Side-chain swaps in a minibinder against a Gordonia anti-sigma factor

The target is an anti-sigma factor from Gordonia, or possibly one domain of it: MDVITEAAAAPVKLSVIAGADRLPIVRSVVERTLFIDDWSVDDVADVKLGVDEICSQLIAAAEPGSSIAVSIAAGPAGVTVQIDGWPDSAFAFDTAGFGWRVVETVTDAQTVAYVETGGGRQVVVRVAKSRTP

The starting minibinder has the sequence: NFYFYLYPPEVKKKIEVSKKKLEEKGYTIEEADKGGIIAKNGDLIVKIDFEKYTPEQLEEIFEALKNFDEDEIFKAIIKPN

All structures and effects on binding described here are computed, and none has been measured.

The first candidate swaps binder lysine 52 to arginine and performs in silico about as well as the starting design, which remains the reference, meaning the best design so far. Either side chain reaches from this loop to form a salt bridge with target Asp108, so the shared positive charge seems to matter more than the group carrying it.

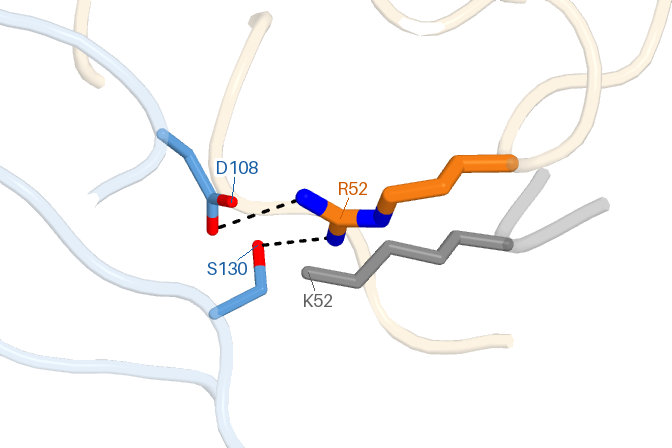
Lysine 52 to arginine beside target Asp108 and Ser130, with the old side chain gray, the new one orange and target residues blue. Dashes in these pictures mark polar contacts in a single prediction; some don't hold up in repeat predictions, and the text doesn't count them.

Swapping aspartate 43 to leucine, lysine 52 to arginine and isoleucine 78 to valine is predicted to improve binding greatly. Where Asp43 lay against target Val112, Leu43 also reaches Tyr114, a nonpolar pairing that should suit leucine better than a carboxylate. Arg52 keeps the salt bridge and adds a hydrogen bond to target Ser130. The smaller Val78 gives up target Ala77 and Ala128 but gains a backbone hydrogen bond with target Gly78. No swap can take sole credit, and all three pass into the new reference.

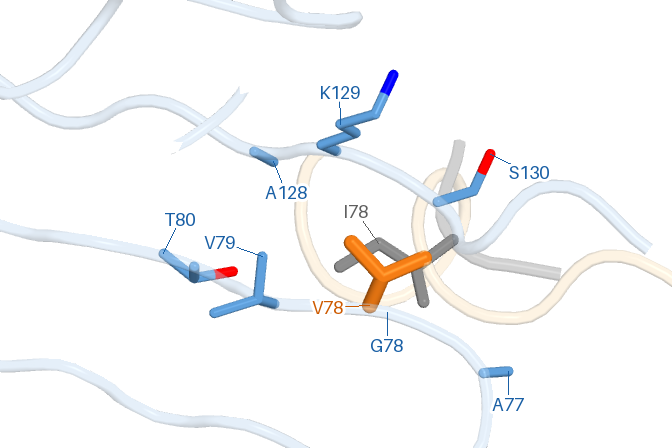
Isoleucine 78 to valine, with target Ala77, Gly78 and Ala128.

A candidate carrying lysine 47 to glutamine and phenylalanine 74 to glutamine underperforms severely in silico. In the reference, binder Lys47 hydrogen-bonds to the target backbone at Glu104, Thr105 and Thr107, while binder Phe74 covers the target strands at Ala109 to Thr111 and Arg126 to Ala128. Glutamine offers neither a charged amine for backbone carbonyls nor a broad nonpolar face. Either loss could matter, but the candidate cannot be placed reliably on the target, so its contacts are unknown.

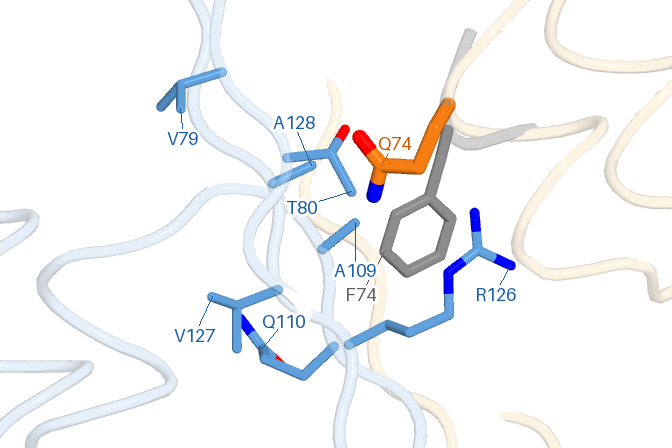
Phenylalanine 74 to glutamine, overlaid on the reference pose near target Ala109, Arg126 and Ala128.

Changing lysine 75 to glutamate and valine 78 to leucine leaves predicted binding about level, and the reference stands. Binder position 75 makes no lasting contact with either charge. Leu78 rests against target Gly78 and Ser130 without valine's backbone hydrogen bond, and binder Pro80 loses its own contact with Ser130. These small exchanges appear to cancel.

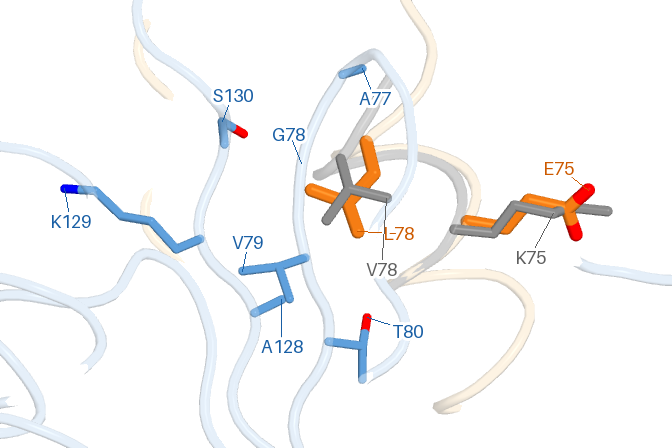
Valine 78 to leucine and lysine 75 to glutamate, with target Gly78, Ala128 and Ser130.

Together, lysine 34 to glutamate, leucine 44 to lysine, glutamate 70 to aspartate and lysine 79 to arginine are predicted to impair binding greatly. The contacts explain little of this. Asp70 keeps glutamate's hydrogen bond to target Thr111, and binder positions 34 and 79 remain peripheral, although binder Phe74 and Pro80 lose target Gln110 and Ser130, respectively. Lys44 lies against Thr111, which leucine only grazed, and a charge on this binder strand may be unwelcome.

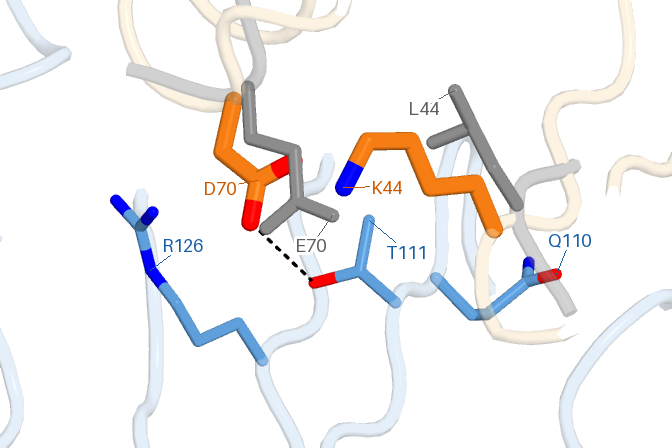
Glutamate 70 to aspartate and leucine 44 to lysine, with target Gln110, Thr111 and Arg126.

With leucine 43 to tyrosine and isoleucine 77 to valine, the binder falls far below the reference in silico. No dependable complex emerges. Leu43 had fitted against target Val112 and Tyr114, whereas Ile77 only brushed target Asp108 and Ser130. Tyrosine may be too bulky for the first site, or valine may weaken the binder helix that holds it.

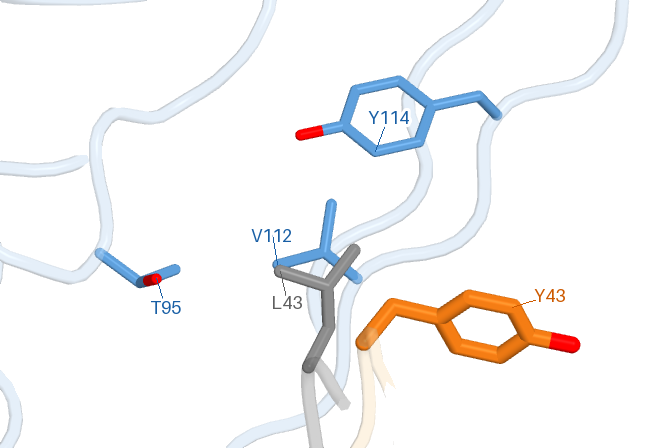
Leucine 43 to tyrosine, with target Thr95, Val112 and Tyr114.

The next candidate combines isoleucine 37 to leucine, isoleucine 45 to asparagine, asparagine 67 to lysine and glutamate 72 to lysine, and it outperforms the reference in silico. Of these binder positions, only 45 steadily meets the target, on a strand whose backbone pairs with target Gln110. Isoleucine leaned on target Glu104; asparagine instead adds a hydrogen bond to Gln110 while preserving the pairing. An amide plausibly suits these polar surroundings, though the other swaps may contribute. All four are carried forward.

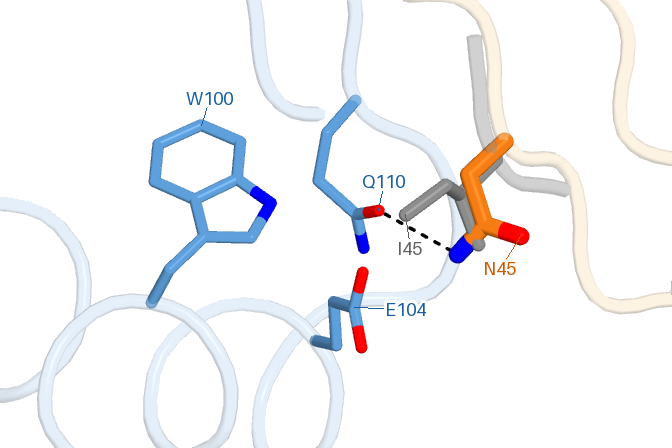
Isoleucine 45 to asparagine, with target Trp100, Glu104 and Gln110.

On its own, phenylalanine 68 to arginine is predicted to improve binding, and it joins the reference. Neither side chain on this binder loop touches the target consistently, so the contacts do not explain the gain. An effect on loop shape or overall charge is possible.

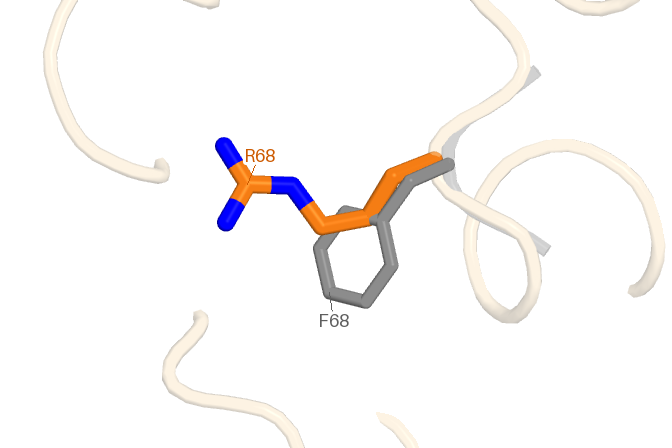
Phenylalanine 68 to arginine, with no target residue near enough to draw.

Swapping lysine 40 to glutamate, leucine 44 to isoleucine and phenylalanine 74 to leucine makes little difference in silico, and none is kept. Leu74 retains only target Arg126 and Ala128 from the ring's footprint, and Glu40 brings a like charge near target Glu104, where lysine had no steady contact. In return, Ile44 settles against target Thr111, binder Leu43 gains a backbone hydrogen bond with target Val112, and binder Ile77 engages target Ala109 and Ser130. A smaller nonpolar residue at 74 thus seems tolerable, at least in this combination.

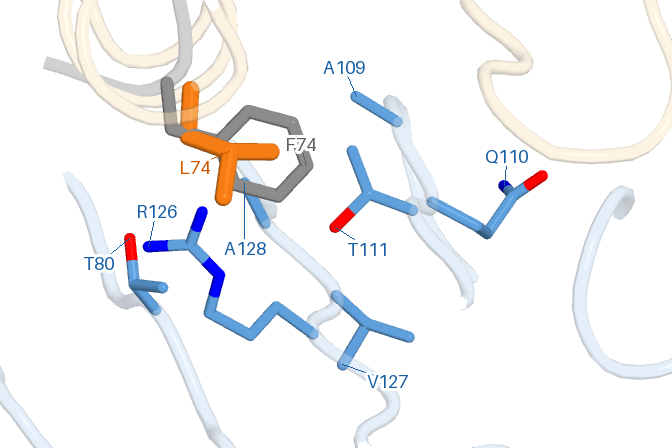
Phenylalanine 74 to leucine, with target Ala109, Thr111, Arg126 and Ala128.

Leucine 44 to histidine, paired with arginine 52 to threonine, is predicted to impair binding severely. The binder's placement becomes uncertain. Arg52 had bridged to target Asp108 and hydrogen-bonded to target Ser130 and the Arg131 backbone, and a short, neutral threonine cannot replace that salt bridge. Histidine may add to the cost by making binder position 44 more polar.

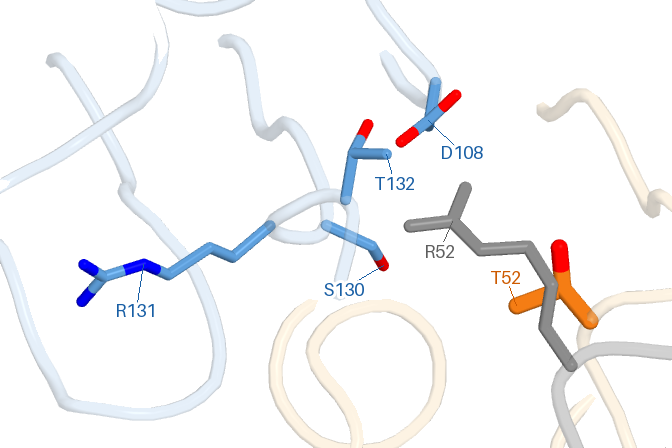
Arginine 52 to threonine, with target Asp108, Ser130 and Arg131.

A candidate with leucine 44 to glutamine, lysine 47 to histidine, aspartate 71 to tryptophan and valine 78 to threonine underperforms by a wide margin in silico. It yields no trustworthy bound structure, so only the old contacts offer clues. Tryptophan cannot reproduce the salt bridge from binder Asp71 to target Arg126, and histidine lacks lysine's reach toward the target backbone. Binder positions 44 and 78 also turn polar, and these possible costs cannot be separated.

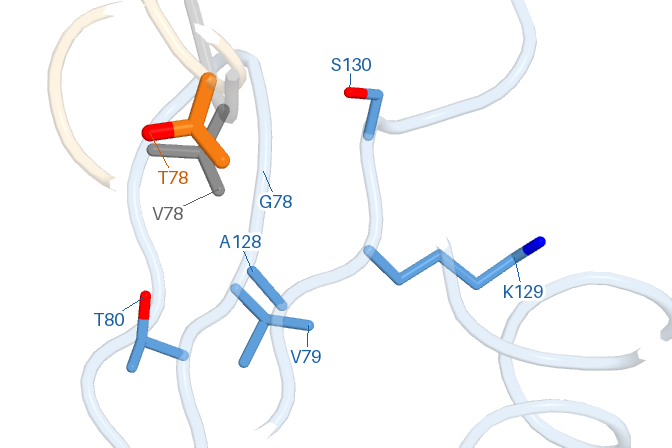
Valine 78 to threonine, with target Gly78, Val79 and Ser130.

Changing lysine 40 to arginine, lysine 47 to alanine and phenylalanine 74 to methionine is predicted to impair binding sharply. The modelled complex is again too uncertain to read. Alanine removes the amine that binder Lys47 directs at the target backbone around the end of a helix, where exposed carbonyls generally welcome a positive charge. Since the swap at 40 preserves charge and leucine was tolerated at 74, this loss is the likeliest cause, though it is not isolated.

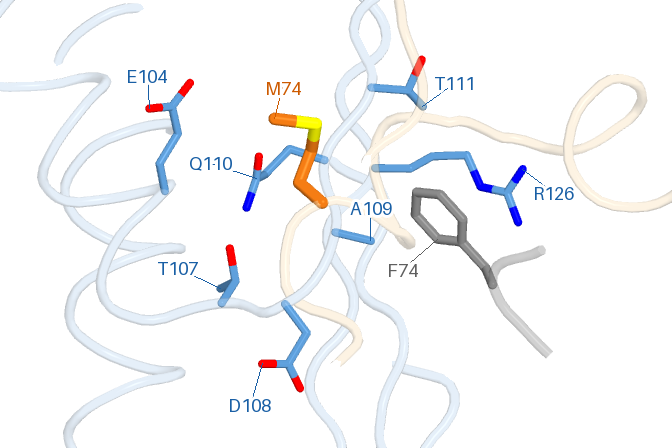
Phenylalanine 74 to methionine, overlaid on the reference pose near target Ala109, Thr111 and Arg126.

With valine 46 to phenylalanine and proline 80 to alanine, the binder underperforms heavily in silico. Phe46 extends valine's contact with target Ala109 to Thr111, while Ala80 largely gives up proline's contacts with target Ala77 and Ser130. Some contacts form elsewhere, but hydrogen bonds from binder Arg52 to target Ser130 and from binder Val78 to target Gly78 disappear. The large ring may displace its neighbours, so that touching more of the target brings a poorer fit.

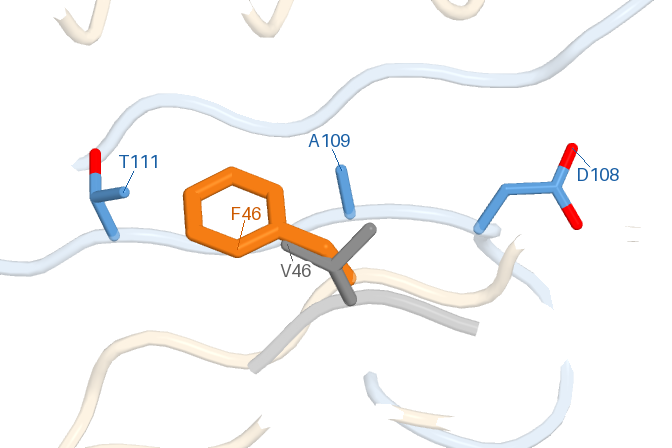
Valine 46 to phenylalanine, with target Asp108, Ala109 and Thr111.

Returning leucine 43 to aspartate, arginine 52 to lysine, arginine 68 to phenylalanine and valine 78 to isoleucine is predicted to impair binding. Asp43 gains a backbone hydrogen bond with target Val112 but loses Tyr114. Ile78 regains target Ala128 and loses the backbone bond to target Gly78, while Lys52 keeps the salt bridge. The decline agrees with the earlier gains from the opposite swaps, without showing which matters most.

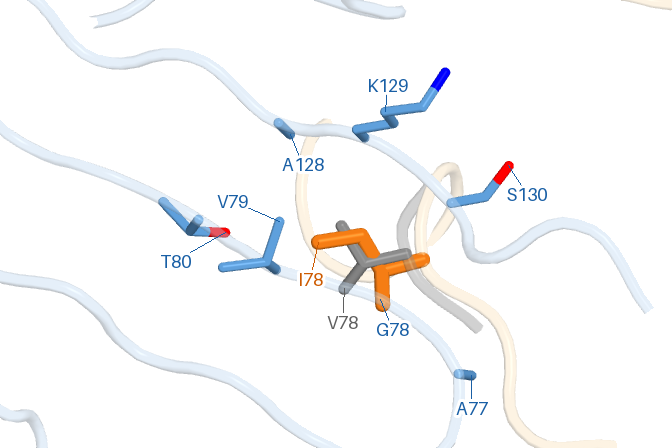
Valine 78 to isoleucine, with target Gly78, Thr80 and Ala128.

Alanine 32 to leucine, paired with proline 80 to glutamine, is predicted to improve binding, and this candidate becomes the reference. Neither new side chain holds a steady contact with the target. Proline's contacts vanish, as do hydrogen bonds to the target backbone at Thr107 and Gly78, while binder Lys79 comes to rest on target Ala77. The contacts do not account for the gain, but proline is evidently dispensable, which casts more suspicion on Phe46 in the earlier pair.

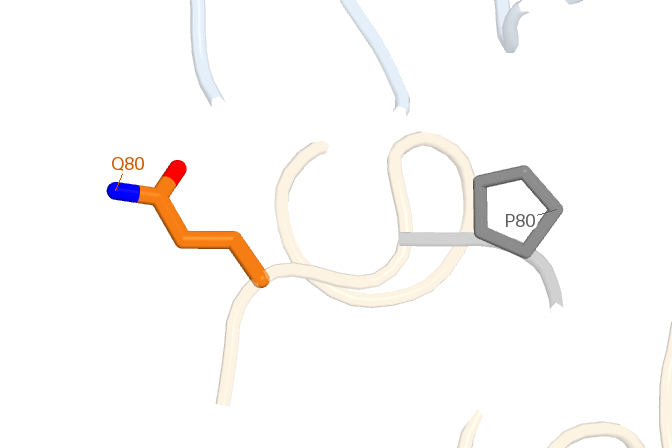
Proline 80 to glutamine, with the old binder overlaid on the new pose and no target residue near enough to draw.

Swapping arginine 52 to lysine leaves predicted binding essentially unchanged, so arginine stays. Lysine preserves the salt bridge with target Asp108 and the hydrogen bond to the Ser130 backbone. It loses the other Ser130 contacts, touches target Pro133 and approaches the like charge of target Lys129. As before, either positive residue appears to serve.

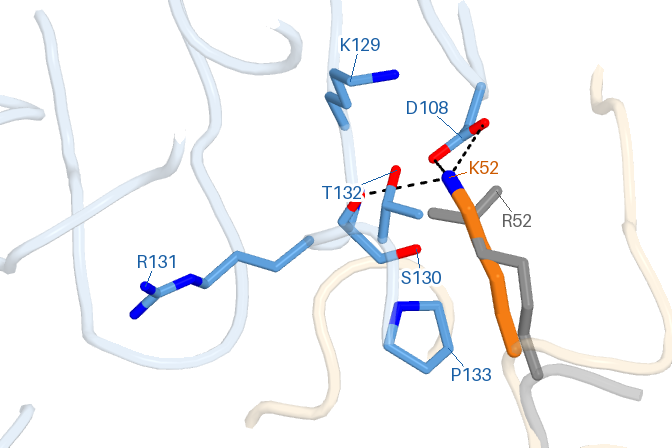
Arginine 52 to lysine, with target Asp108, Lys129, Ser130 and Pro133.

A candidate with only lysine 40 to glutamate underperforms in silico. In the current reference, binder Lys40 forms a salt bridge with target Glu104, and glutamate makes no steady contact in its place. Binder Leu43 also loses target Val112 and Tyr114, and binder Asn45 loses a hydrogen bond to target Gln110, despite some gains elsewhere. The same swap may have been tolerated earlier because that reference had no steady bridge to lose, or because the accompanying swaps compensated.

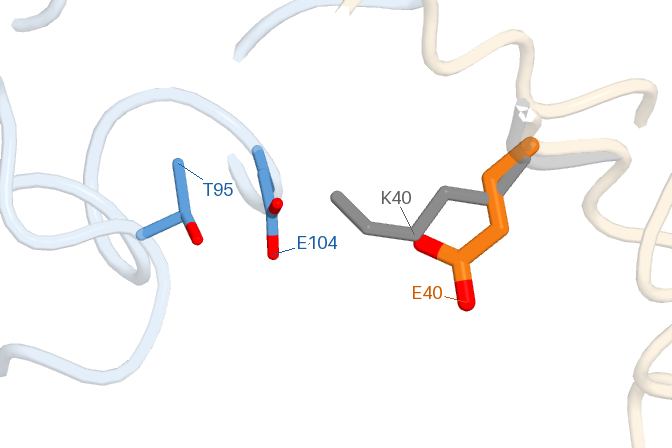
Lysine 40 to glutamate, with target Thr95 and Glu104.

The best design overall is the candidate that introduced Leu32 and Gln80, and it far outperforms the starting design in silico, with a confidently predicted interface. Its sequence is: NFYFYLYPPEVKKKIEVSKKKLEEKGYTIEELDKGGLIAKNGLLNVKIDFERYTPEQLEEIFEALKKRDEDKIFKAIVKQN

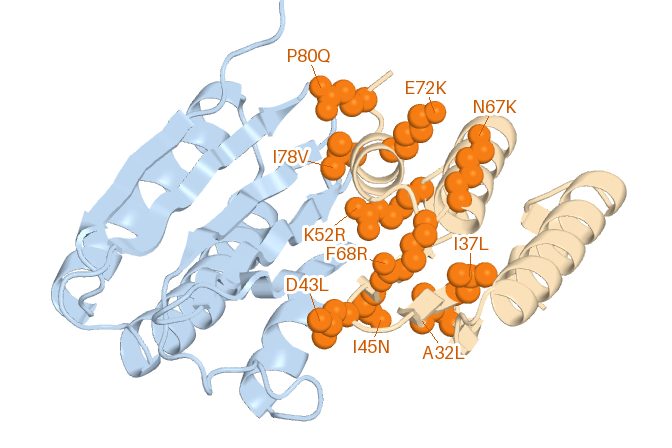
The whole final complex, with the target pale blue, the binder pale orange and side chains that differ from the start as orange spheres.

The predictions favor a binder strand that pairs with the target backbone at Asp108 and Gln110. On that strand they favor asparagine at 45 for target Gln110, a compact valine at 46 against target Ala109, and lysine at 47 for the target backbone at Glu104 and Thr105. Complementary charges surround it: binder Lys40 meets target Glu104, arginine or lysine at 52 meets target Asp108, and binder Asp71 meets target Arg126, with binder Glu70 hydrogen-bonding to target Thr111 nearby. The preferred nonpolar residues are leucine at 43 against target Val112 and Tyr114, phenylalanine or possibly leucine at 74 over target Arg126 and Ala128, and valine or leucine at 78 beside target Gly78. Arginine is also favored at binder position 68, without steady target contact.

The predictions disfavor reversing the charge at binder position 40 once its salt bridge has formed. They also argue against replacing Lys47, removing the charge at 52 or 71, placing aromatic rings at 43 or 46, and making 44 polar or charged, although each of these cautions rests on candidates with several swaps at once.